Q: A histidine on a loop of the PKD domain of human dyslexia-associated protein KIAA0319 is met by both chains of a designed antibody Fv.

The target sequence is: RARAGGRHVLVLPNNSITLDGSRSTDDQRIVSYLWIRDGQSPAAGDVIDGSDHSVALQLTNLVEGVYTFHLRVTDSQGASDTDTATVEVQPD

The starting Fv is: VH: QVQLQESGPGLVKPSQTLSLTCSFSGFSLSSSSMVVGWIRQPSGKGLEWLAHIKSNGDVNYNPSLKSRLTISKDTSKNQVSLKITSVTAADTAVYFCAHRNTNDRYYDYWGQGTLVTVSS VL: DIQMTQSTSSLSASVGDRVTITCRASQSILMYLNWYQQKPGKAVKLLIYYTDFLQSGVPSRFSGSGSGTDYTLTISSLQQEDFATYFCQQSRELPWTFGQGTKLEIK

A model of the two together, with the target as the first chain:
């Protein structure tokens, strides 16, 4: 159901990415997308303008390390599912 | 590490203005997506969210108290202030300041709280 | 405003017990539900965010679940340090609101 987009790799100075949840599916209407940074991810990095509550997560100012994001989708009946995406940010 | 400390007058007379200061370290309101909020707790009661201020200067207030609240920041001093006008005994509480990132919908670090008593 | 109700204000338990604390919202909050722990004279501590994500440094005996309007905090094997008051809080919409708290006391 949830489709977070899997593994991504960035090489600095490229430090921005969009994670796309639009491939997520449900037999009921999806009414909520929520992207949650895993607590073991680097603390640095910015979410642009509330996009962590949208189908596409927009990230900037990422630092070297491995970020893990959980995408939770919730349908009109309140049922939810979660999938994981990673962003590995490598030094130049 | 993120740390917050509240300071306040301890005792305030009715009808006066209550002024509180949150001093913090481990983050800054100058250039990041940070938020400081104020939450209070009357003795033996639950928690009430009062207001928040974001690093970009945006503020929101609890509508039930909005006319009496003013939140502000002094970014160079790492301080956030809250003022409550026209206080009554109902404003007696422990006051907490707390930190969150702008897009996180939870407060991850809180101060220890400061007791303010409104009494003649 | 979204009302948050913790129907149990006080709960007695022994060390080693499994404890469940419940929280109900007046309307669906789409899993924007957080749990906090409070001990007298201490800073409030975040335990669980967005229903079931454990805050860093919080012991794994704490867990959360729920959806829609009904949410629970579970402590799988109660420890002496877990005697405290627990608050749920919705963050679906402002003003963010808290439950009245559930005080967990030693039996």
């Amino acid at each position: 159901r949830a489709r977070a987009g899997g593994r991504h790799v960035l090489v600095l100075p490229n430090n921005s990415i969009t994670l796309d949840g639009s491939r997520s599916t449900d037999d009921q209407r999806i009414v909520s997308y929520l992207w949650i940074r895993d607590g073991q991810s680097p603390a640095a990095g910015d979410v642009i303008d509330g996009s962590d509550h949208s189908v596409a997560l927009q990230l900037t100012n990422l630092v070297e390390g491995v970020y893990t994001f959980h995408l939770r989708v919730t349908d009109s009946q309140g049922a939810s599912d979660t999938d994981t995406a990673t962003v590995e940010v490598q030094p130049d | 590490q993120v740390q917050l400390q509240e300071s306040g007058p301890g005792l305030v007379k009715p009808s006066q203005t209550l002024s509180l200061t949150c001093s913090f370290s481990g983050f800054s309101l100058s250039s990041s997506s940070m938020v400081v909020g104020w939450i209070r707790q009357p003795s033996g009661k639950g928690l009430e969210w009062l207001a928040h201020i974001k690093s970009n200067g945006d503020v929101n207030y609890n509508p039930s108290l909005k006319s009496r609240l003013t939140i502000s920041k002094d970014t160079s001093k790492n301080q956030v202030s809250l003022k409550i006008t026209s206080v009554t005994a109902a404003d007696t509480a422990v006051y907490f300041c707390a930190h969150r990132n702008t897009n996180d919908r939870y407060y991850d670090y809180w101060g220890q709280g400061t007791l303010v008593t409104v009494s003649s | 405003d979204i009302q948050m109700t913790q129907s149990t204000s006080s709960l007695s338990a022994s060390v080693g017990d499994r404890v469940t604390i419940t929280c109900r919202a007046s309307q669906s909050i789409l899993m924007y539900l957080n749990w906090y722990q409070q001990k007298p004279g201490k800073a409030v501590k975040l335990l669980i965010y967005y229903t079931d994500f454990l805050q860093s440094g919080v012991p794994s005996r704490f867990s959360g679940s729920g959806s829609g309007t009904d949410y629970t905090l579970t402590i799988s094997s109660l420890q002496q340090e877990d005697f405290a008051t627990y608050f749920c809080q919705q963050s679906r919409e402002l003003p963010w609101t808290f439950g009245q708290g559930t005080k967990l006391e030693i039996k």

How do the two fit together?

A: Every structure and outcome here is predicted, and none is measured. Numbering runs sequentially along each chain, without an antibody scheme. That histidine, target H53, hydrogen-bonds with VH R105, VL Y32 and the backbone of VH N103. On the target's strands, VL Y50 and F53 cover I36, while VL D52 forms a salt bridge with target R72. This design is the current lead until a mutant beats it.

Q: What does VH N103→Q do in CDR-H3?

A: The modelled interface deteriorates slightly, so the mutation is dropped. Asparagine hydrogen-bonds to the target backbone at V47 and G50. Glutamine carries the same amide one carbon farther out, which may fit less well in this setting, but the mutant cannot be placed reliably.

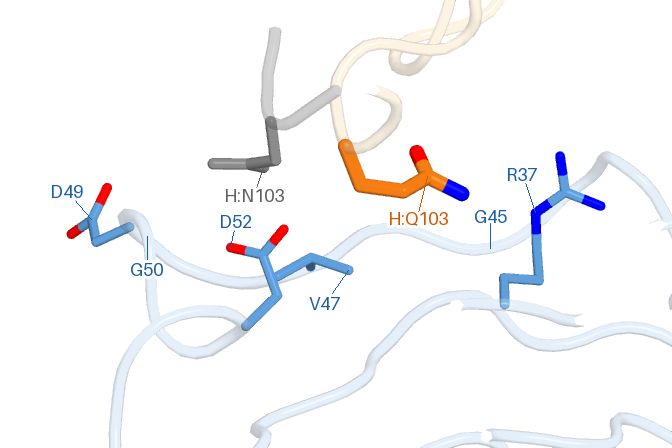
VH N103→Q, with the old side chain gray, the new one orange, and target residues including V47, G50 and D52 blue. Only one of the repeated predictions is pictured each time, with dashes for its possible hydrogen bonds; the discussion ignores those that don't recur across predictions.

Q: And VH N103→H?

A: The modelled interface is about the same, and the current lead stays. Histidine keeps the bond to the target's V47 backbone but loses those to G50 and H53. New hydrogen bonds from VH S32 and S33 to target D46 may compensate.

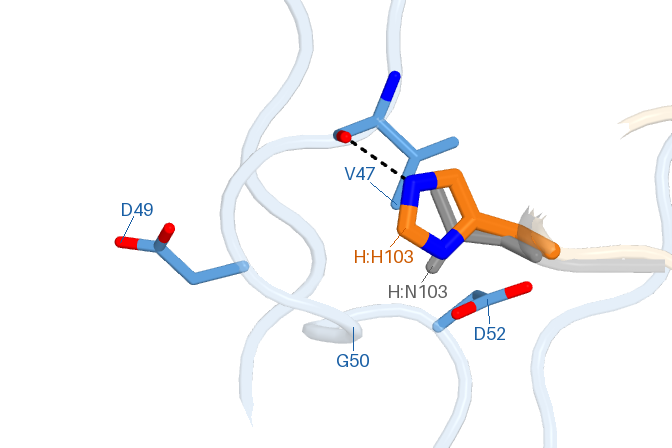
VH N103→H beside target V47, D49, G50 and D52.

Q: Suppose VH N103→Q comes with VH S33→N in CDR-H1?

A: With that pair, the modelled interface deteriorates. VH S33 only grazes target D46 beforehand, and the mutant's position is too uncertain to show what either new amide does.

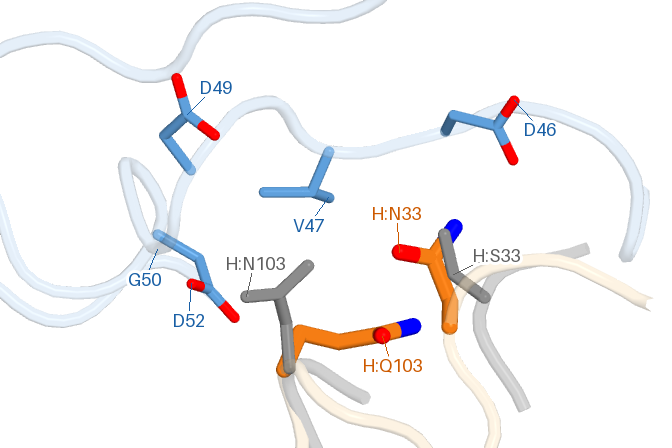
VH N103→Q and S33→N near target D46, V47, G50 and D52.

Q: What about VL R92→L in CDR-L3?

A: The modelled interface improves, and this mutant becomes the current lead. A positive charge gives way to a hydrophobic side chain, but neither residue touches the target consistently, so the contacts do not explain the gain.

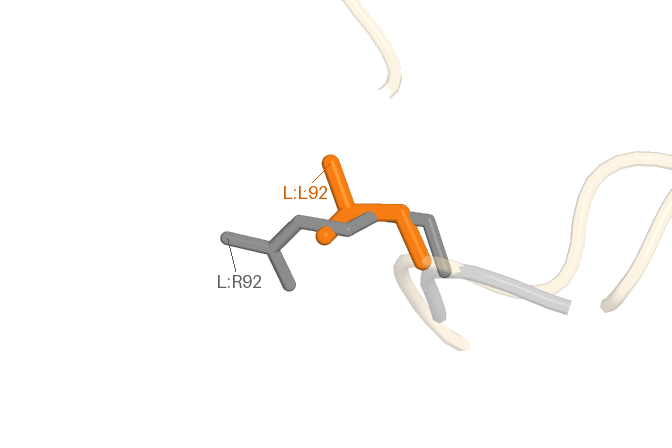
VL R92→L, with no target residue close enough to draw.

Q: On that background, how does VH N103→Q fare with VL Y32→E in CDR-L1?

A: Together they improve the modelled interface, and both are carried forward. VL E32 keeps the tyrosine's contacts with target L34 and H53. The Fv shifts, bringing VH Q103 against target R37 and V47, with a hydrogen bond to the G45 backbone. VH D104 leaves the like charge of target D52 and forms a salt bridge with target R37. That better charge pairing plausibly helps, though neither mutation can take the credit alone.

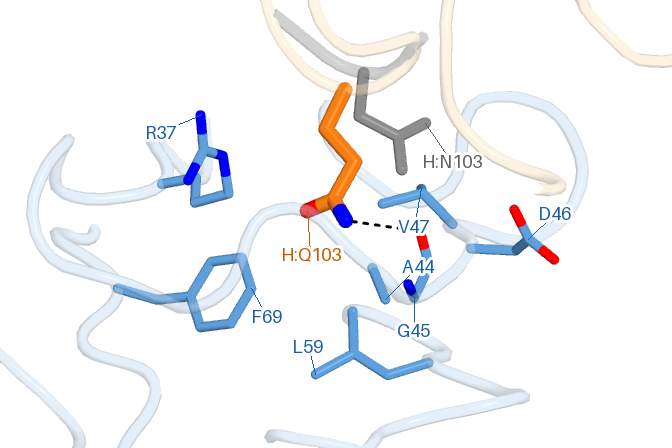
VH N103→Q near target R37, G45 and V47, with the old binder laid onto the new pose.

Q: What follows from VH D104→Y in CDR-H3 with VL F53→E in CDR-L2?

A: The modelled interface deteriorates sharply, and no dependable pose emerges. The mutations remove both the carboxylate paired with target R37 and the ring lying over target I36, H70 and R72. Either loss could be responsible.

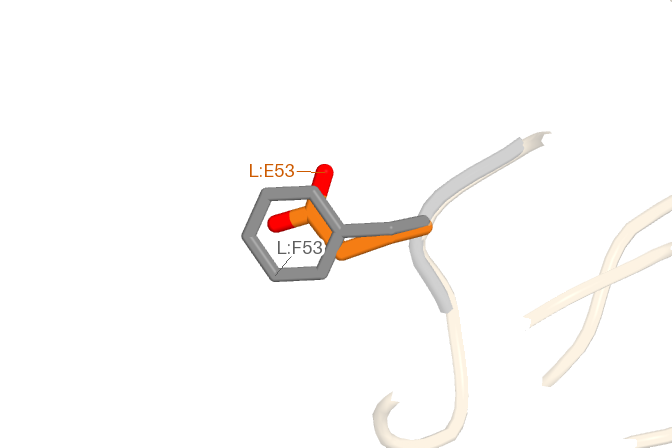
VL F53→E, with the old binder laid onto the new pose and no target residue near enough to draw.

Q: How about VH S33→F with the framework mutation VL Y49→M?

A: Little changes in the modelled interface, and neither is kept. VH F33 trades a hydrogen bond to the target's A43 backbone for broader contact along A44, G45 and D46, while VL M49 loses the tyrosine's contact with target I36. Gains and losses may cancel.

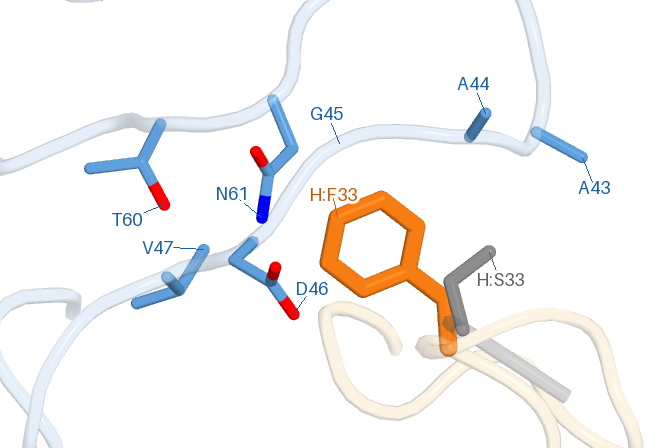
VH S33→F beside target A43, A44, G45 and D46.

Q: And VH R105→N in CDR-H3 with VL S56→K in CDR-L2?

A: This mutant's modelled interface deteriorates. In the current lead, VH R105 forms a salt bridge with target D52 and both leans on and hydrogen-bonds to H53. The shorter, neutral asparagine manages only a hydrogen bond to D52. VL position 56 just brushes target Q40 either way, so losing the arginine is the likelier cause, though it is not isolated here.

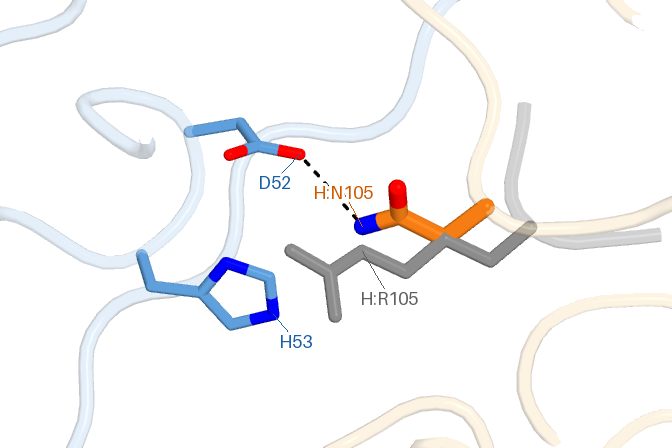
VH R105→N with target D52 and H53.

Q: What if CDR-L2 takes both VL T51→W and F53→N?

A: The modelled interface comes out about level, so the current lead stands. VL N53 gives up the ring's contacts, while VL W51 rests against target R37 and G39 and bonds to the R37 backbone. The Fv sits differently, so this says little about whether asparagine suits the previous arrangement.

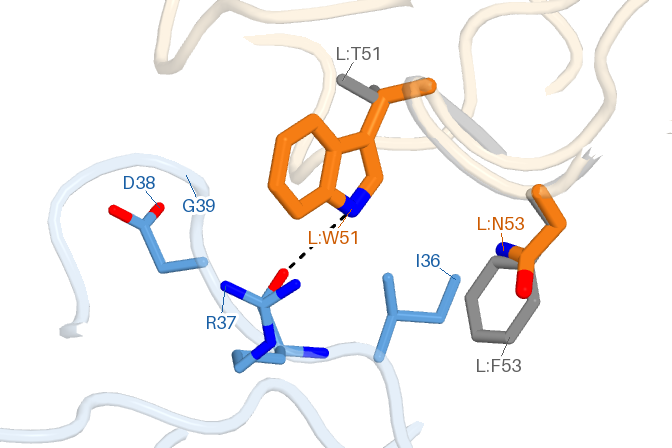
VL T51→W and F53→N near target I36 to G39, with the old binder laid onto the new pose.

Q: What does VH Q103→Y do?

A: It leaves the modelled interface roughly as good as before and is not adopted. Tyrosine bonds to the target's W35 backbone and touches a wide patch including V47, L57, L59 and F69, but VH R105 loses its hydrogen bond to target H53. There is evidently room for a ring, without a net benefit.

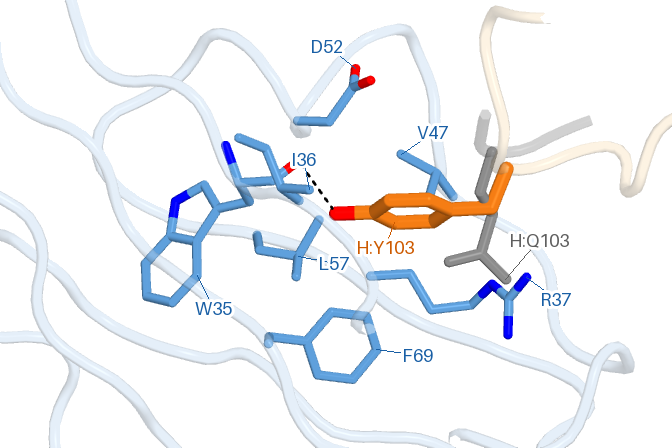
VH Q103→Y among target W35, V47, L57 and F69.

Q: What happens with VH S33→N plus VH N101→L in CDR-H3?

A: The modelled interface improves greatly, making this the current lead. VH N33 hydrogen-bonds to the target backbone at both A43 and G45, where serine bonded only to A43. VH L101 gives up a bond to that same A43 backbone and nestles against target R37 and A43. Elsewhere, VL Y49 gains a bond to the target's G39 backbone, while VH Q103 loses its bond to G45 and VH R105 its salt bridge. An amide for the loop's exposed backbone and a nonpolar neighbour may complement each other, but their shares cannot be separated.

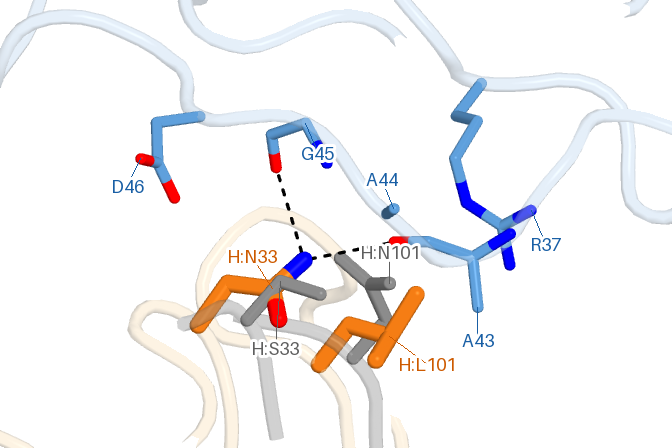
VH S33→N and N101→L beside target R37 and A43 to D46.

Q: And VH L101→I with the reversion VL L92→R?

A: The modelled interface holds steady, and the pair is set aside. VH I101 touches target A43 but not R37, VL R92 skims target H53, and VL E32 loses its bond to that histidine. The contacts do not explain why these losses cost so little.

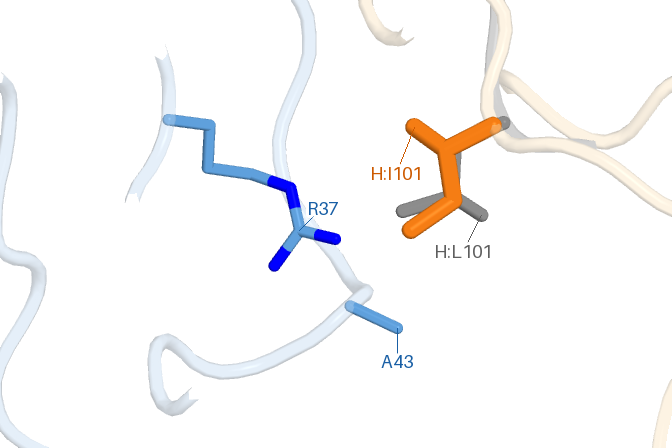
VH L101→I with target R37 and A43.

Q: What about VL F53→D alone?

A: A large deterioration of the modelled interface follows. Phenylalanine covers target I36 and H70, and with aspartate the Fv finds no trustworthy placement. A small charged group is probably a poor substitute on that largely nonpolar patch.

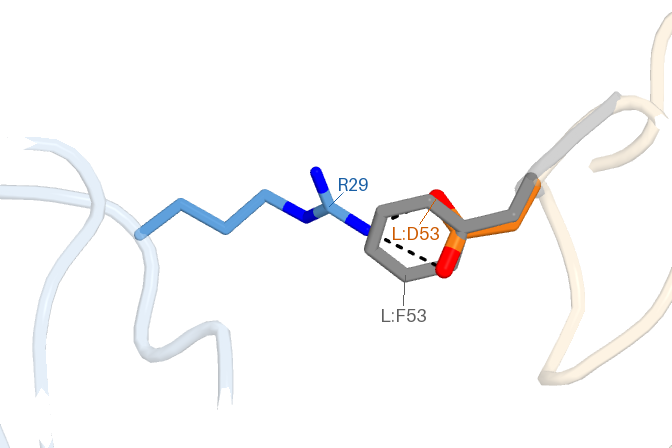
VL F53→D near target R29, with the old binder laid onto the new pose.

Q: How do VH S32→K in CDR-H1 and VL T51→D fare?

A: The modelled interface deteriorates. VH S32 hydrogen-bonds to target D46, whereas lysine merely lies against it. VL D51, like the threonine, hardly reaches target R72. Both new charges look complementary, yet neither forms a salt bridge, and the lost hydrogen bond may matter.

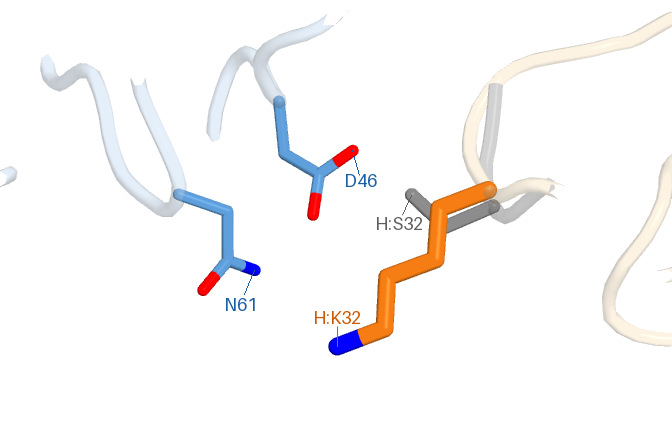
VH S32→K beside target D46 and N61.

Q: Take VH M34→Q in CDR-H1 with VH V59→K in CDR-H2. What then?

A: Here the modelled interface deteriorates. Neither position has a lasting target contact before or after, yet VH L101 parts from target R37 and VH R105 from target H53. That suggests an indirect effect on how CDR-H3 sits.

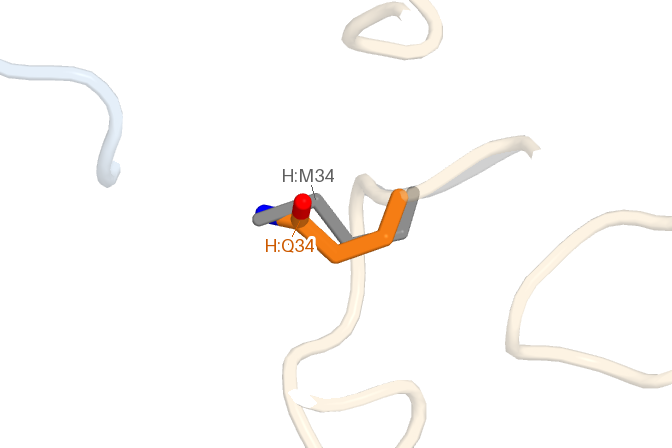
VH M34→Q, with no target residue within drawing range.

Q: And VH S32→H with VH R105→N?

A: The pair makes the modelled interface deteriorate. VH H32 preserves the hydrogen bond to target D46, but VH N105 no longer engages target H53. Contacts with target R37, V47 and I36 also slip elsewhere. The missing arginine is again the likelier cause.

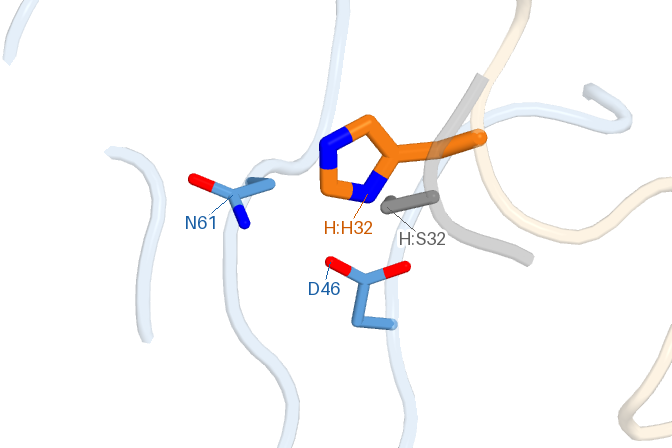
VH S32→H beside target D46 and N61.

Q: What comes of VH M34→R with VH L101→I?

A: The modelled interface improves slightly, and both mutations enter the current lead. VH R34 makes glancing contact with target A43, while VH I101 keeps A43 and lets go of R37. These small changes offer no clear explanation.

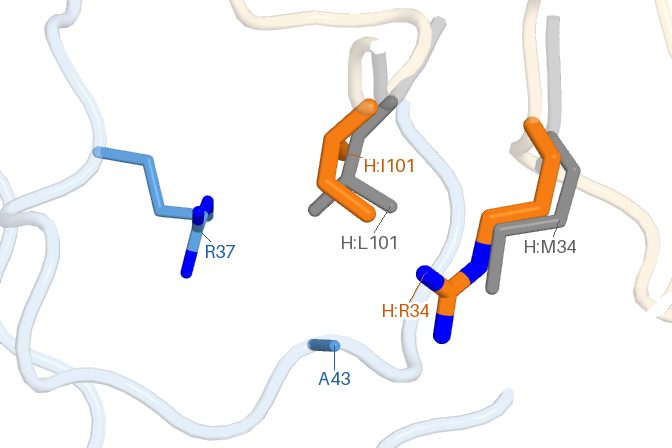
VH L101→I and M34→R near target R37 and A43.

Q: How about VH R34→Y with VL F53→T?

A: The modelled interface deteriorates severely, leaving the pose uncertain. Threonine is probably too small to replace the ring over target I36 and H70. That would fit the other losses at VL position 53, although VH Y34 may contribute.

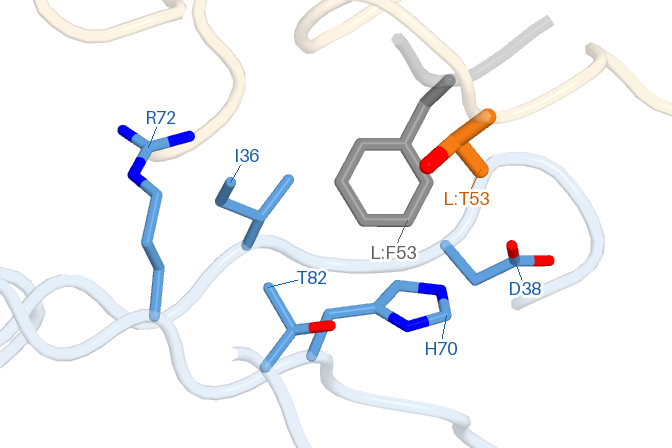
VL F53→T near target I36, H70 and R72.

Q: What does VH R105→S do by itself?

A: The modelled interface deteriorates, so arginine stays. Serine loses both the hydrogen bond and the close contact with target H53, presumably for lack of reach. This single mutation supports the reading of the mutants carrying VH N105.

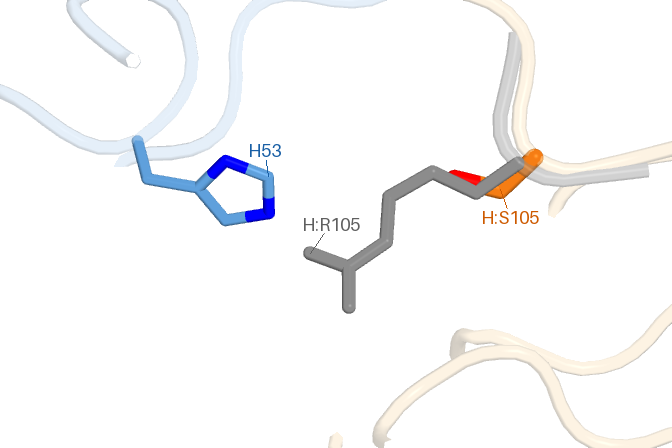
VH R105→S with target H53.

Q: Which design ranks highest overall?

A: The mutant that adds VH R34 and I101. Relative to the start, it carries VH S33→N, M34→R, N101→I and N103→Q, with VL Y32→E and R92→L. Its modelled interface is far better than the starting one, and is predicted with moderate confidence.

Its sequence is: VH: QVQLQESGPGLVKPSQTLSLTCSFSGFSLSSSNRVVGWIRQPSGKGLEWLAHIKSNGDVNYNPSLKSRLTISKDTSKNQVSLKITSVTAADTAVYFCAHRITQDRYYDYWGQGTLVTVSS VL: DIQMTQSTSSLSASVGDRVTITCRASQSILMELNWYQQKPGKAVKLLIYYTDFLQSGVPSRFSGSGSGTDYTLTISSLQQEDFATYFCQQSLELPWTFGQGTKLEIK

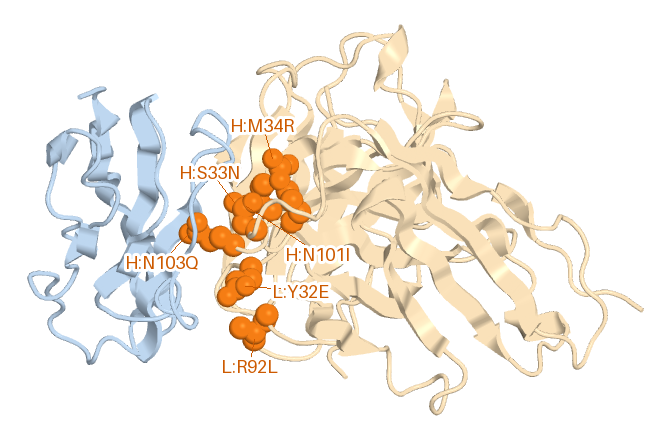
The whole final complex, with the target pale blue, the binder pale orange and side chains that differ from the start as orange spheres.

Q: So what does this target want from a binder?

A: On the target's strands, the predictions favor aromatic cover: VL Y49, Y50 and F53 around target I36, with an acid, VL D52, paired to target R72. At target H53 they favor the long arginine at VH 105 and a hydrogen-bonding partner such as VL E32.

Along the target loop from A43 to D46, they favor short polar side chains at VH 32 and 33, together with an aliphatic one at VH 101. VH D104 supplies an acid for target R37. VH 103, beside target V47, accepts several shapes, and the value of glutamine there depends on the accompanying mutations.

The predictions argue against shortening VH R105, and against small polar or acidic replacements for VL F53, whose loss is tolerated only alongside VL W51 in a different pose. They also give no reason to add a charge merely because an opposite one lies nearby.